Designing a minibinder for a Rhodobacterales response regulator

The surface covered by this binder was one helix and its neighbouring loops, a patch where hydrophobic side chains lay beside acidic ones. It belonged to a two-component response regulator from Rhodobacterales, and the sequence used may represent a single domain of that protein.

Target sequence: MTTVAIVEDEAILALDMADLCEASGCRVLGLAASAQQASVCFVGVEPEILITDMDLAEGSNGVEVVEILRRRWPGIRVIFVTAATSPGKLDLIRSARPARILAKPVCPSELAKALRALAPAST

Starting binder, 74 residues: MSLETVKRKVRRLVKQAGFPPEKFIAYAAFYILARRGRPIDREAARRLIASLDPNDAYARKARRDLEAVLRAQQ

Computed backbone of the complex, before any changes:
Amino acid sequence: MTTVAIVEDEAILALDMADLCEASGCRVLGLAASAQQASVCFVGVEPEILITDMDLAEGSNGVEVVEILRRRWPGIRVIFVTAATSPGKLDLIRSARPARILAKPVCPSELAKALRALAPAST
Amino acid sequence: MSLETVKRKVRRLVKQAGFPPEKFIAYAAFYILARRGRPIDREAARRLIASLDPNDAYARKARRDLEAVLRAQQ
Repeated sequence: MTTVAIVEDEAILALDMADLCEASGCRVLGLAASAQQASVCFVGVEPEILITDMDLAEGSNGVEVVEILRRRWPGIRVIFVTAATSPGKLDLIRSARPARILAKPVCPSELAKALRALAPAST
Repeated sequence: MSLETVKRKVRRLVKQAGFPPEKFIAYAAFYILARRGRPIDREAARRLIASLDPNDAYARKARRDLEAVLRAQQ
């Protein structure tokens, strides 16, 4: 069962994405609202997929989350979800080398497709 | 899919994660139902929105998101 960490400071959106991940057969390890929370939230079980927004609580951002989690789990695959439209913000997101970038509010079918594409290929 | 069934699922997710606060469970349940095109009790949703602390930044975001999805569903 593919494990997912979700980092999103909008509580309702975080829960919506968690529901979609479970409906796609994933195990949601936890939810965090900031890079600071993410640094302590995902300590027991490896998250295989990270879903993160760029703009987070406590003045933190999704690139910081990626840096923190990749340091411990270098193979983690990243889905950015963003409302961002500025070229500069998109460049920052791309610098984190995400496997996917999805628009907010996330389309259920697009998230399901991304999760299937990034799930481990082995059976 | 009923509101109570979704609330139960959301409550489990919140307990498992330890985040967000339990006061957002009902908001998330209404949001999820609306996003999935399911019938919702709009009067109950409005009453819940009215009960949120307008000085809480997370509550303001939850209100905005729920109001947006309720508007789009109509």

The target helix presented Ile12, Leu15 and Ala18 alongside the negatively charged Asp16, Asp19 and Glu22. The binder met this region with helices 1, 2 and 4 and the loop after helix 1. Each design was made from the best one so far, called the reference, and compared with it. All structures and outcomes were computed predictions, and none was confirmed by experiment.

1. The Leu13→Ala variant of the binder was predicted to lose a great deal of affinity. In the starting design, Leu13 on helix 1 rested against the target's Ala18. With alanine there, the binder could not be placed on the target with confidence. A lone methyl group was probably too short to reach such a small partner.

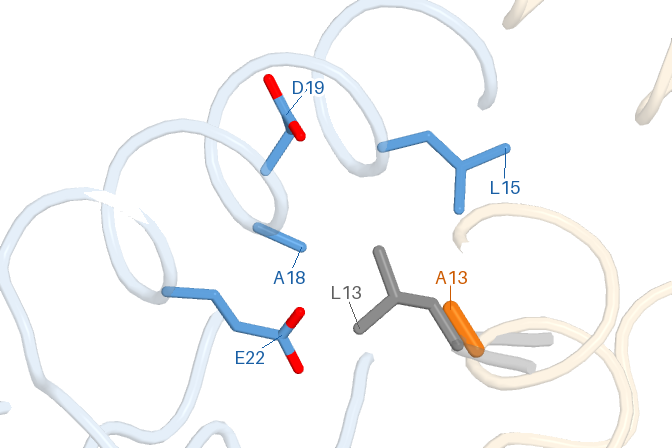
Leu13→Ala laid onto the reference pose near target Leu15, Ala18, Asp19 and Glu22, with the old side chain gray, the new one orange and target residues blue. Each close-up shows one of several predicted models, with close polar atoms joined by dashes; the text follows the consensus of the predictions, so the two can differ.

2. The Leu13→Lys variant's engagement with the target likely faded sharply, according to the prediction. Lysine had the length that alanine lacked, yet leucine's contact with target Ala18 again gave way to an uncertain binding mode. This suggested that the position needed hydrophobic bulk, which a flexible, charged side chain supplied poorly.

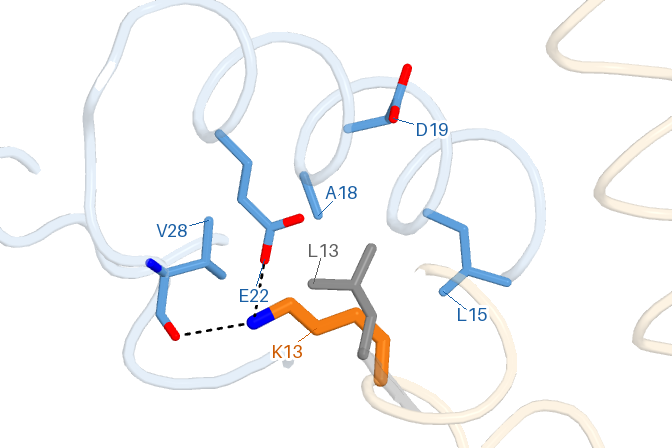
Leu13→Lys with target Leu15, Ala18, Asp19, Glu22 and Val28.

3. The binder bearing Val14→Leu and Phe19→Ile was expected to stick to the target far worse than the reference. Val14 on helix 1 had touched target Leu15, and Phe19 in the following loop had touched target Ala33. No reliable complex emerged. Both replacements stayed hydrophobic, so shape may have been the problem, but their effects could not be separated.

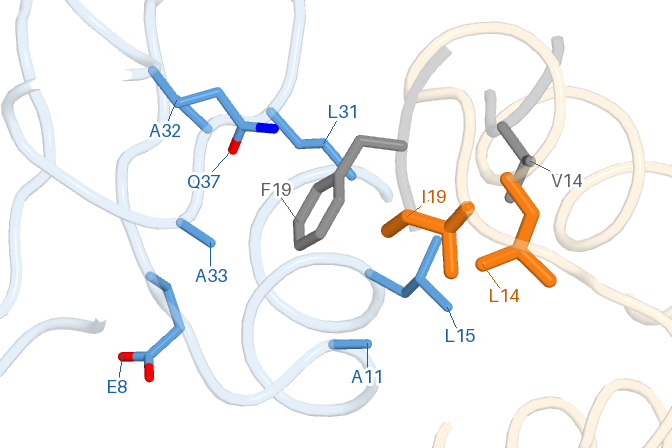
Val14→Leu and Phe19→Ile with target residues including Ala11, Leu15, Leu31 and Ala33.

4. Judged against the reference, Ala17→Tyr with Arg35→Val conferred greatly diminished predicted binding. Ala17 on helix 1 had sat against target Leu31, while Arg35 on helix 2 had formed a salt bridge with target Asp16 and a hydrogen bond to the backbone of target Val106. The variant had no dependable placement. Crowding by tyrosine, loss of the arginine's polar contacts, or both could have been responsible.

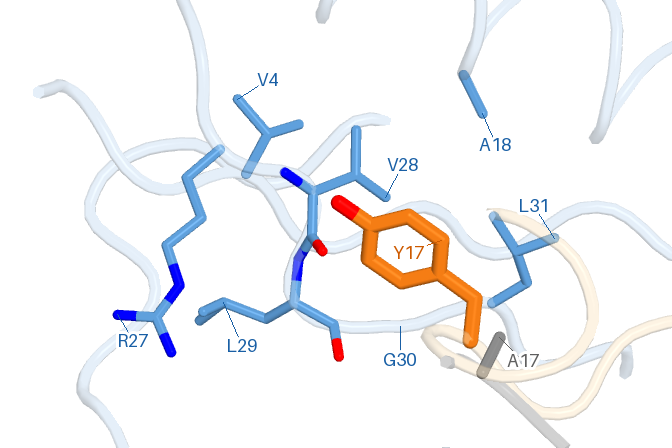
Ala17→Tyr laid onto the reference pose near target Ala18, Val28, Gly30 and Leu31.

5. According to the structural model, Gln16→Leu with Ala28→Val increased binding to the target. On helix 1, Gln16 had hydrogen bonded to the backbone of target Val28, whereas leucine lay along the target loop from Val28 to Leu31. On helix 2, the binder's new Val28 kept alanine's contact with target Leu15 and also reached Ile12. Elsewhere, binder Leu13 and Arg36 gained contacts, while Val10, Phe19 and Pro20 lost some. Broader hydrophobic packing plausibly helped, though neither replacement could be credited alone. Both were carried forward in the new reference.

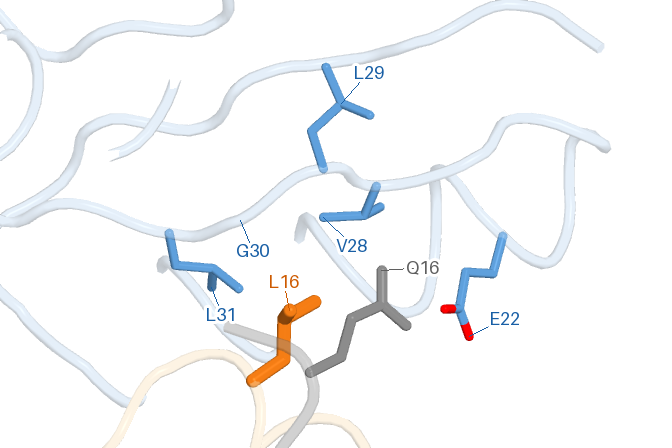
Gln16→Leu with target Glu22, Val28, Leu29, Gly30 and Leu31.

6. The Lys9→Pro variant's computed affinity for the target decreased steeply. Lys9 on helix 1 had formed a salt bridge with target Asp19, and the proline version found no convincing way to dock. Proline removed the positive charge and also lacked the backbone hydrogen that a helix relies on, so the damage may have been both electrostatic and structural.

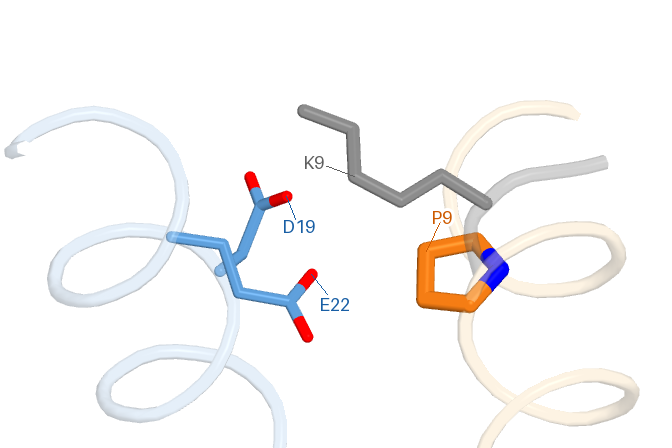
Lys9→Pro with target Asp19 and Glu22.

7. The Val14→Tyr variant lost much of its predicted affinity. Valine had nestled against target Leu15, but with tyrosine the binder's position became uncertain. The space there probably suited a compact side chain better than an aromatic ring, a reading also compatible with the leucine in design 3.

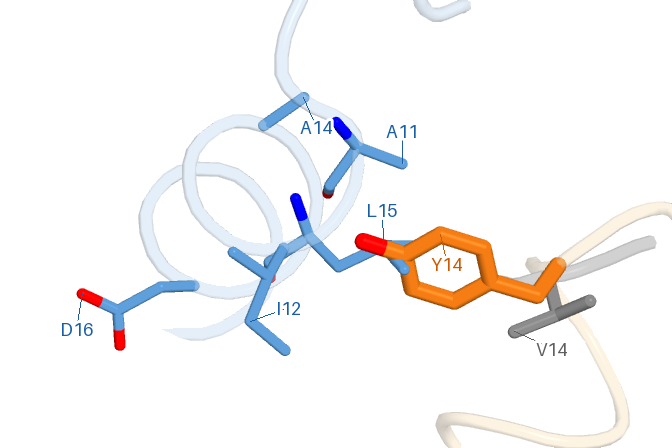
Val14→Tyr laid onto the reference pose near target Ala11, Ile12, Leu15 and Asp16.

8. The Arg35→Tyr variant's modelled engagement with the target faded markedly. Arginine had linked target Asp16 and the backbone of target Val106, and tyrosine yielded no trustworthy complex. Although it could donate a hydrogen bond, tyrosine had neither the charge nor the flexibility that apparently let arginine serve both partners.

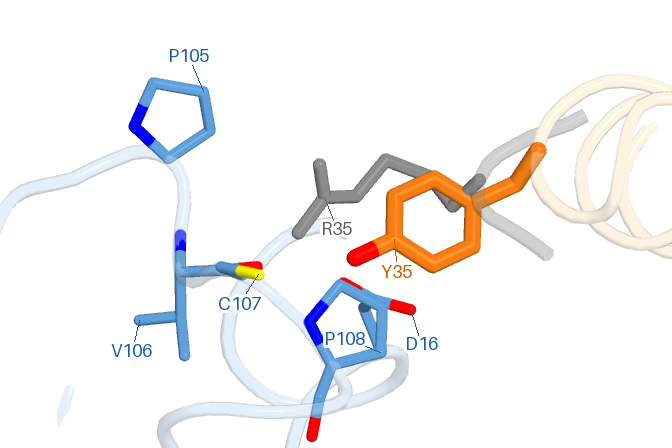
Arg35→Tyr laid onto the reference pose near target Asp16 and Pro105 to Pro108.

9. The binder bearing Val69→Ile was predicted to stick to the target better than the reference. This position on helix 4 made no consistent contact with the target before or after, so the contacts did not explain the gain. The extra carbon may have improved packing within the binder itself. Ile69 joined Leu16 and Val28 in the reference.

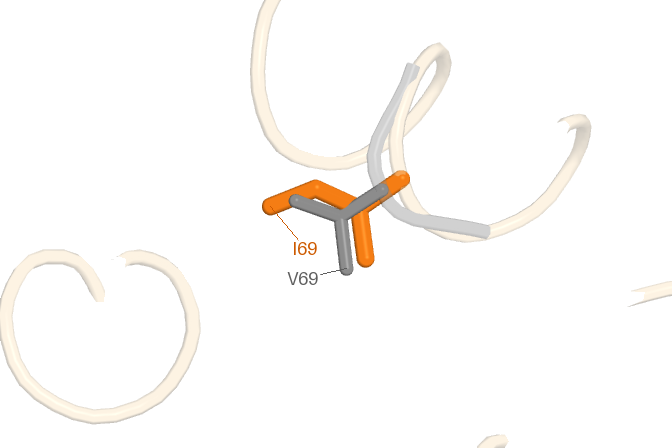
Val69→Ile, with no target residue close enough to be drawn.

10. Compared with the reference, Arg36→Phe conferred much weaker computed binding. From helix 2, Arg36 had formed salt bridges with target Asp16 and Asp19, hydrogen bonded to the Asp16 backbone and leaned on target Leu20. The variant could not be docked with any certainty. Phenylalanine might have suited the leucine, but it had nothing to offer the two carboxylates.

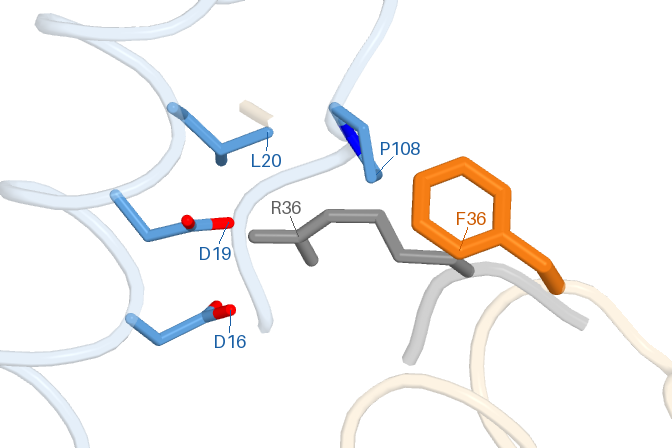
Arg36→Phe laid onto the reference pose near target Asp16, Asp19, Leu20 and Pro108.

11. In the structural model, Leu13→Gly severely decreased binding to the target. Leu13 touched both Ala18 and Asp19 of the target in the reference, and removing its side chain left no well-defined complex. As with alanine and lysine, the loss of a bulky nonpolar group was a likely cause, and glycine may also have loosened helix 1.

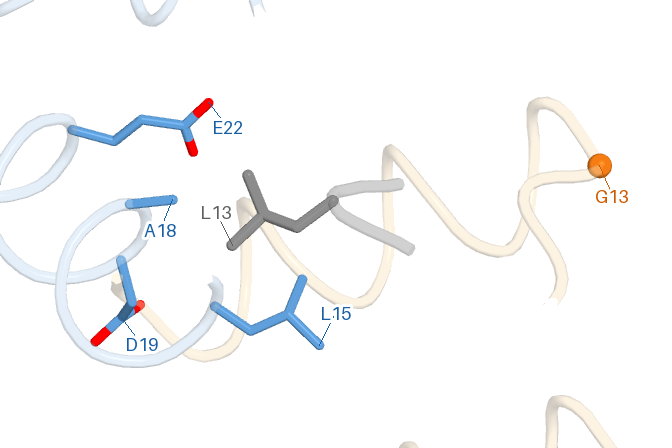
Leu13→Gly laid onto the reference pose near target Leu15, Ala18, Asp19 and Glu22.

12. The Lys61→Leu variant's predicted affinity for the target decreased greatly. Lys61 on helix 4 had lain against target Glu10 and paired with its charge. With leucine, the arrangement of the two proteins was left in doubt. A nonpolar side chain could not keep the salt bridge, which may have been securing this end of the interface.

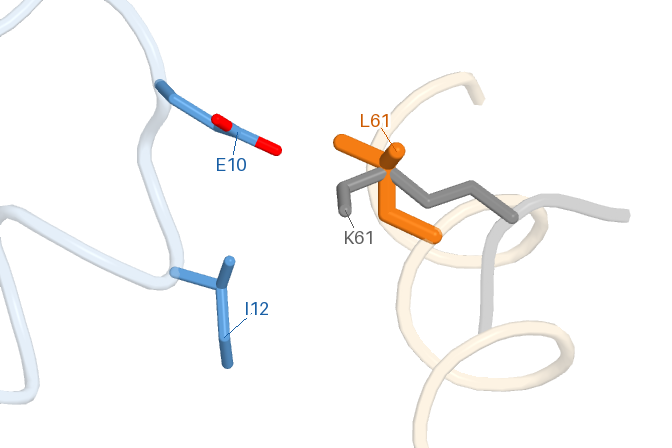
Lys61→Leu laid onto the reference pose near target Glu10 and Ile12.

13. The Tyr31→Glu variant of the binder was expected to lose affinity. Tyr31 on helix 2 had covered target Ile12 and Asp16. Glutamate retained only the Ile12 contact, and the binder adopted a different pose. The missing ring, along with a negative charge introduced near target Asp16, plausibly made the earlier arrangement less favorable.

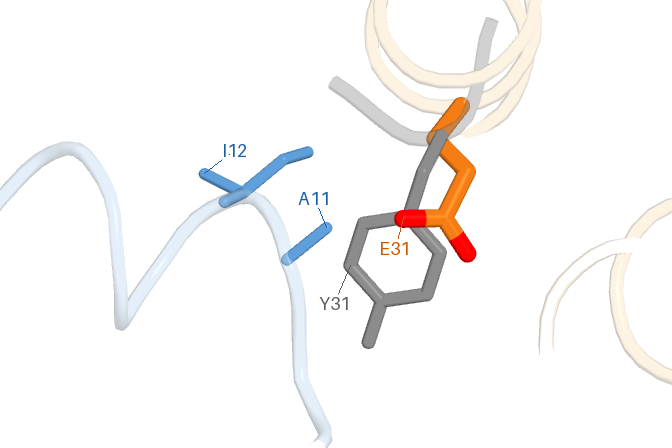
Tyr31→Glu with target Ala11 and Ile12, the old binder laid onto the new pose.

14. The Pro20→Leu variant's engagement with the target was predicted to fade substantially. Both residues merely grazed target Leu15 from the loop after helix 1, so the direct contact explained little. Elsewhere, binder Phe19 lost its packing against target Ala11, as did binder Lys61 against target Glu10. Proline's rigid backbone may have held the loop in a shape that positioned other residues.

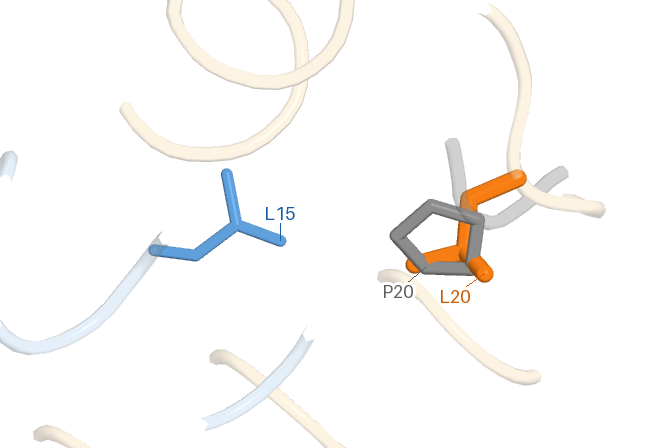
Pro20→Leu with target Leu15.

15. The binder bearing Val28→Ser stuck to the target far worse than the reference in the prediction. Valine had fitted against target Ile12 and Leu15, which serine only brushed. Binder Leu16 also came away from target Leu31, although binder Pro20 picked up target Ala11 and Leu15. Unlike valine or the original alanine, serine brought a polar hydroxyl to this hydrophobic patch, probably a poor match.

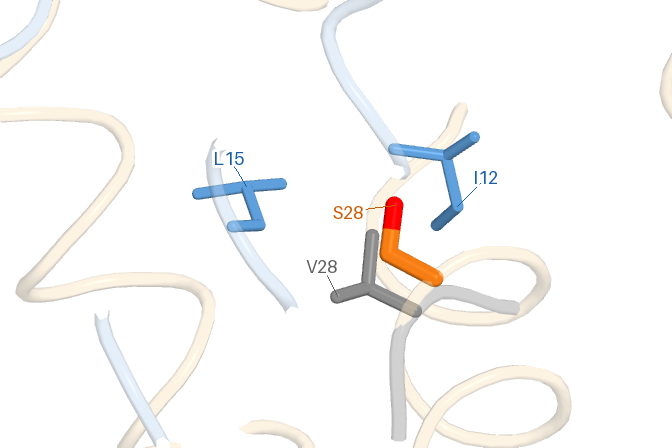
Binder Val28→Ser with target Ile12 and Leu15.

16. Judged against the reference, Arg36→Glu conferred sharply diminished modelled binding. Arginine's hold on target Asp16, Asp19 and Leu20 vanished, and glutamate made no lasting contact. The binder shifted, gaining contacts through its Met1, Val10 and Phe24 while losing some at its Leu13, Val14 and Leu16. Taken with the phenylalanine result, this pointed to a need for positive charge, with repulsion a likely added penalty here.

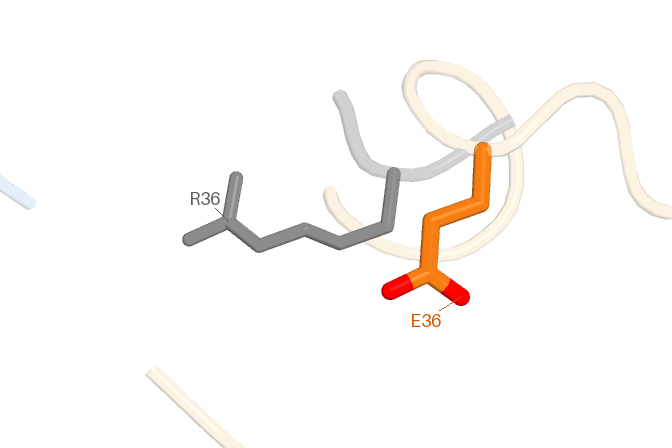
Arg36→Glu, the old binder laid onto the new pose, with no target residue close enough to be drawn.

17. According to the structural model, Arg35→Tyr, this time in the reference carrying Ile69, strongly decreased binding. Arginine had still held target Asp16 and the backbone of target Val106, and tyrosine once more left the binding mode unresolved. The gain from helix 4 evidently could not make up for this replacement.

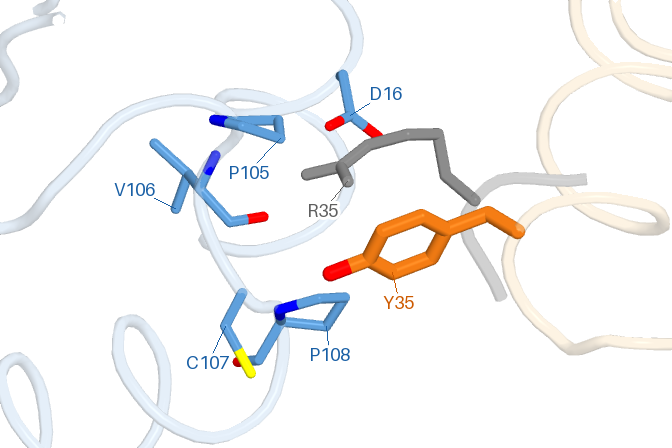
Arg35→Tyr laid onto the reference pose beside target Asp16, Pro105, Val106, Cys107 and Pro108.

The best binder overall was design 9, which combined Gln16→Leu, Ala28→Val and Val69→Ile. It was predicted to bind far better than the starting design, and its interface was modelled with confidence.

Final binder: MSLETVKRKVRRLVKLAGFPPEKFIAYVAFYILARRGRPIDREAARRLIASLDPNDAYARKARRDLEAILRAQQ

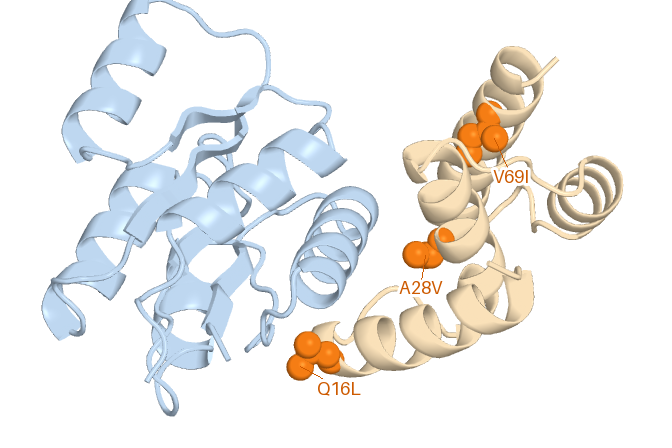
The whole final complex, with the target pale blue, the binder pale orange and the side chains that differ from the start as orange spheres.

The predictions favored a binder with a closely fitted hydrophobic center. That meant a bulky nonpolar Leu13 over target Ala18, a compact Val14 against target Leu15, and binder Val28 and the ring of Tyr31 around target Ile12. Binder Leu16 extended the packing onto the target loop leading to Leu31, although its benefit was seen only together with Val28.

Around that center, the predictions favored positive side chains facing the target's acids: Arg35 for Asp16 and the Val106 backbone, Arg36 for Asp16 and Asp19, Lys9 for Asp19, and Lys61 for Glu10. Binder Arg12 also paired with target Glu22 but was never varied. Pro20 and Ile69 were preferred despite little or no contact, perhaps because they supported the binder's shape. The changes to avoid, by these predictions, were neutralizing or reversing the positive charges, shrinking the hydrophobic residues or making them polar, crowding position 14, and putting proline or glycine at the contact positions of helix 1.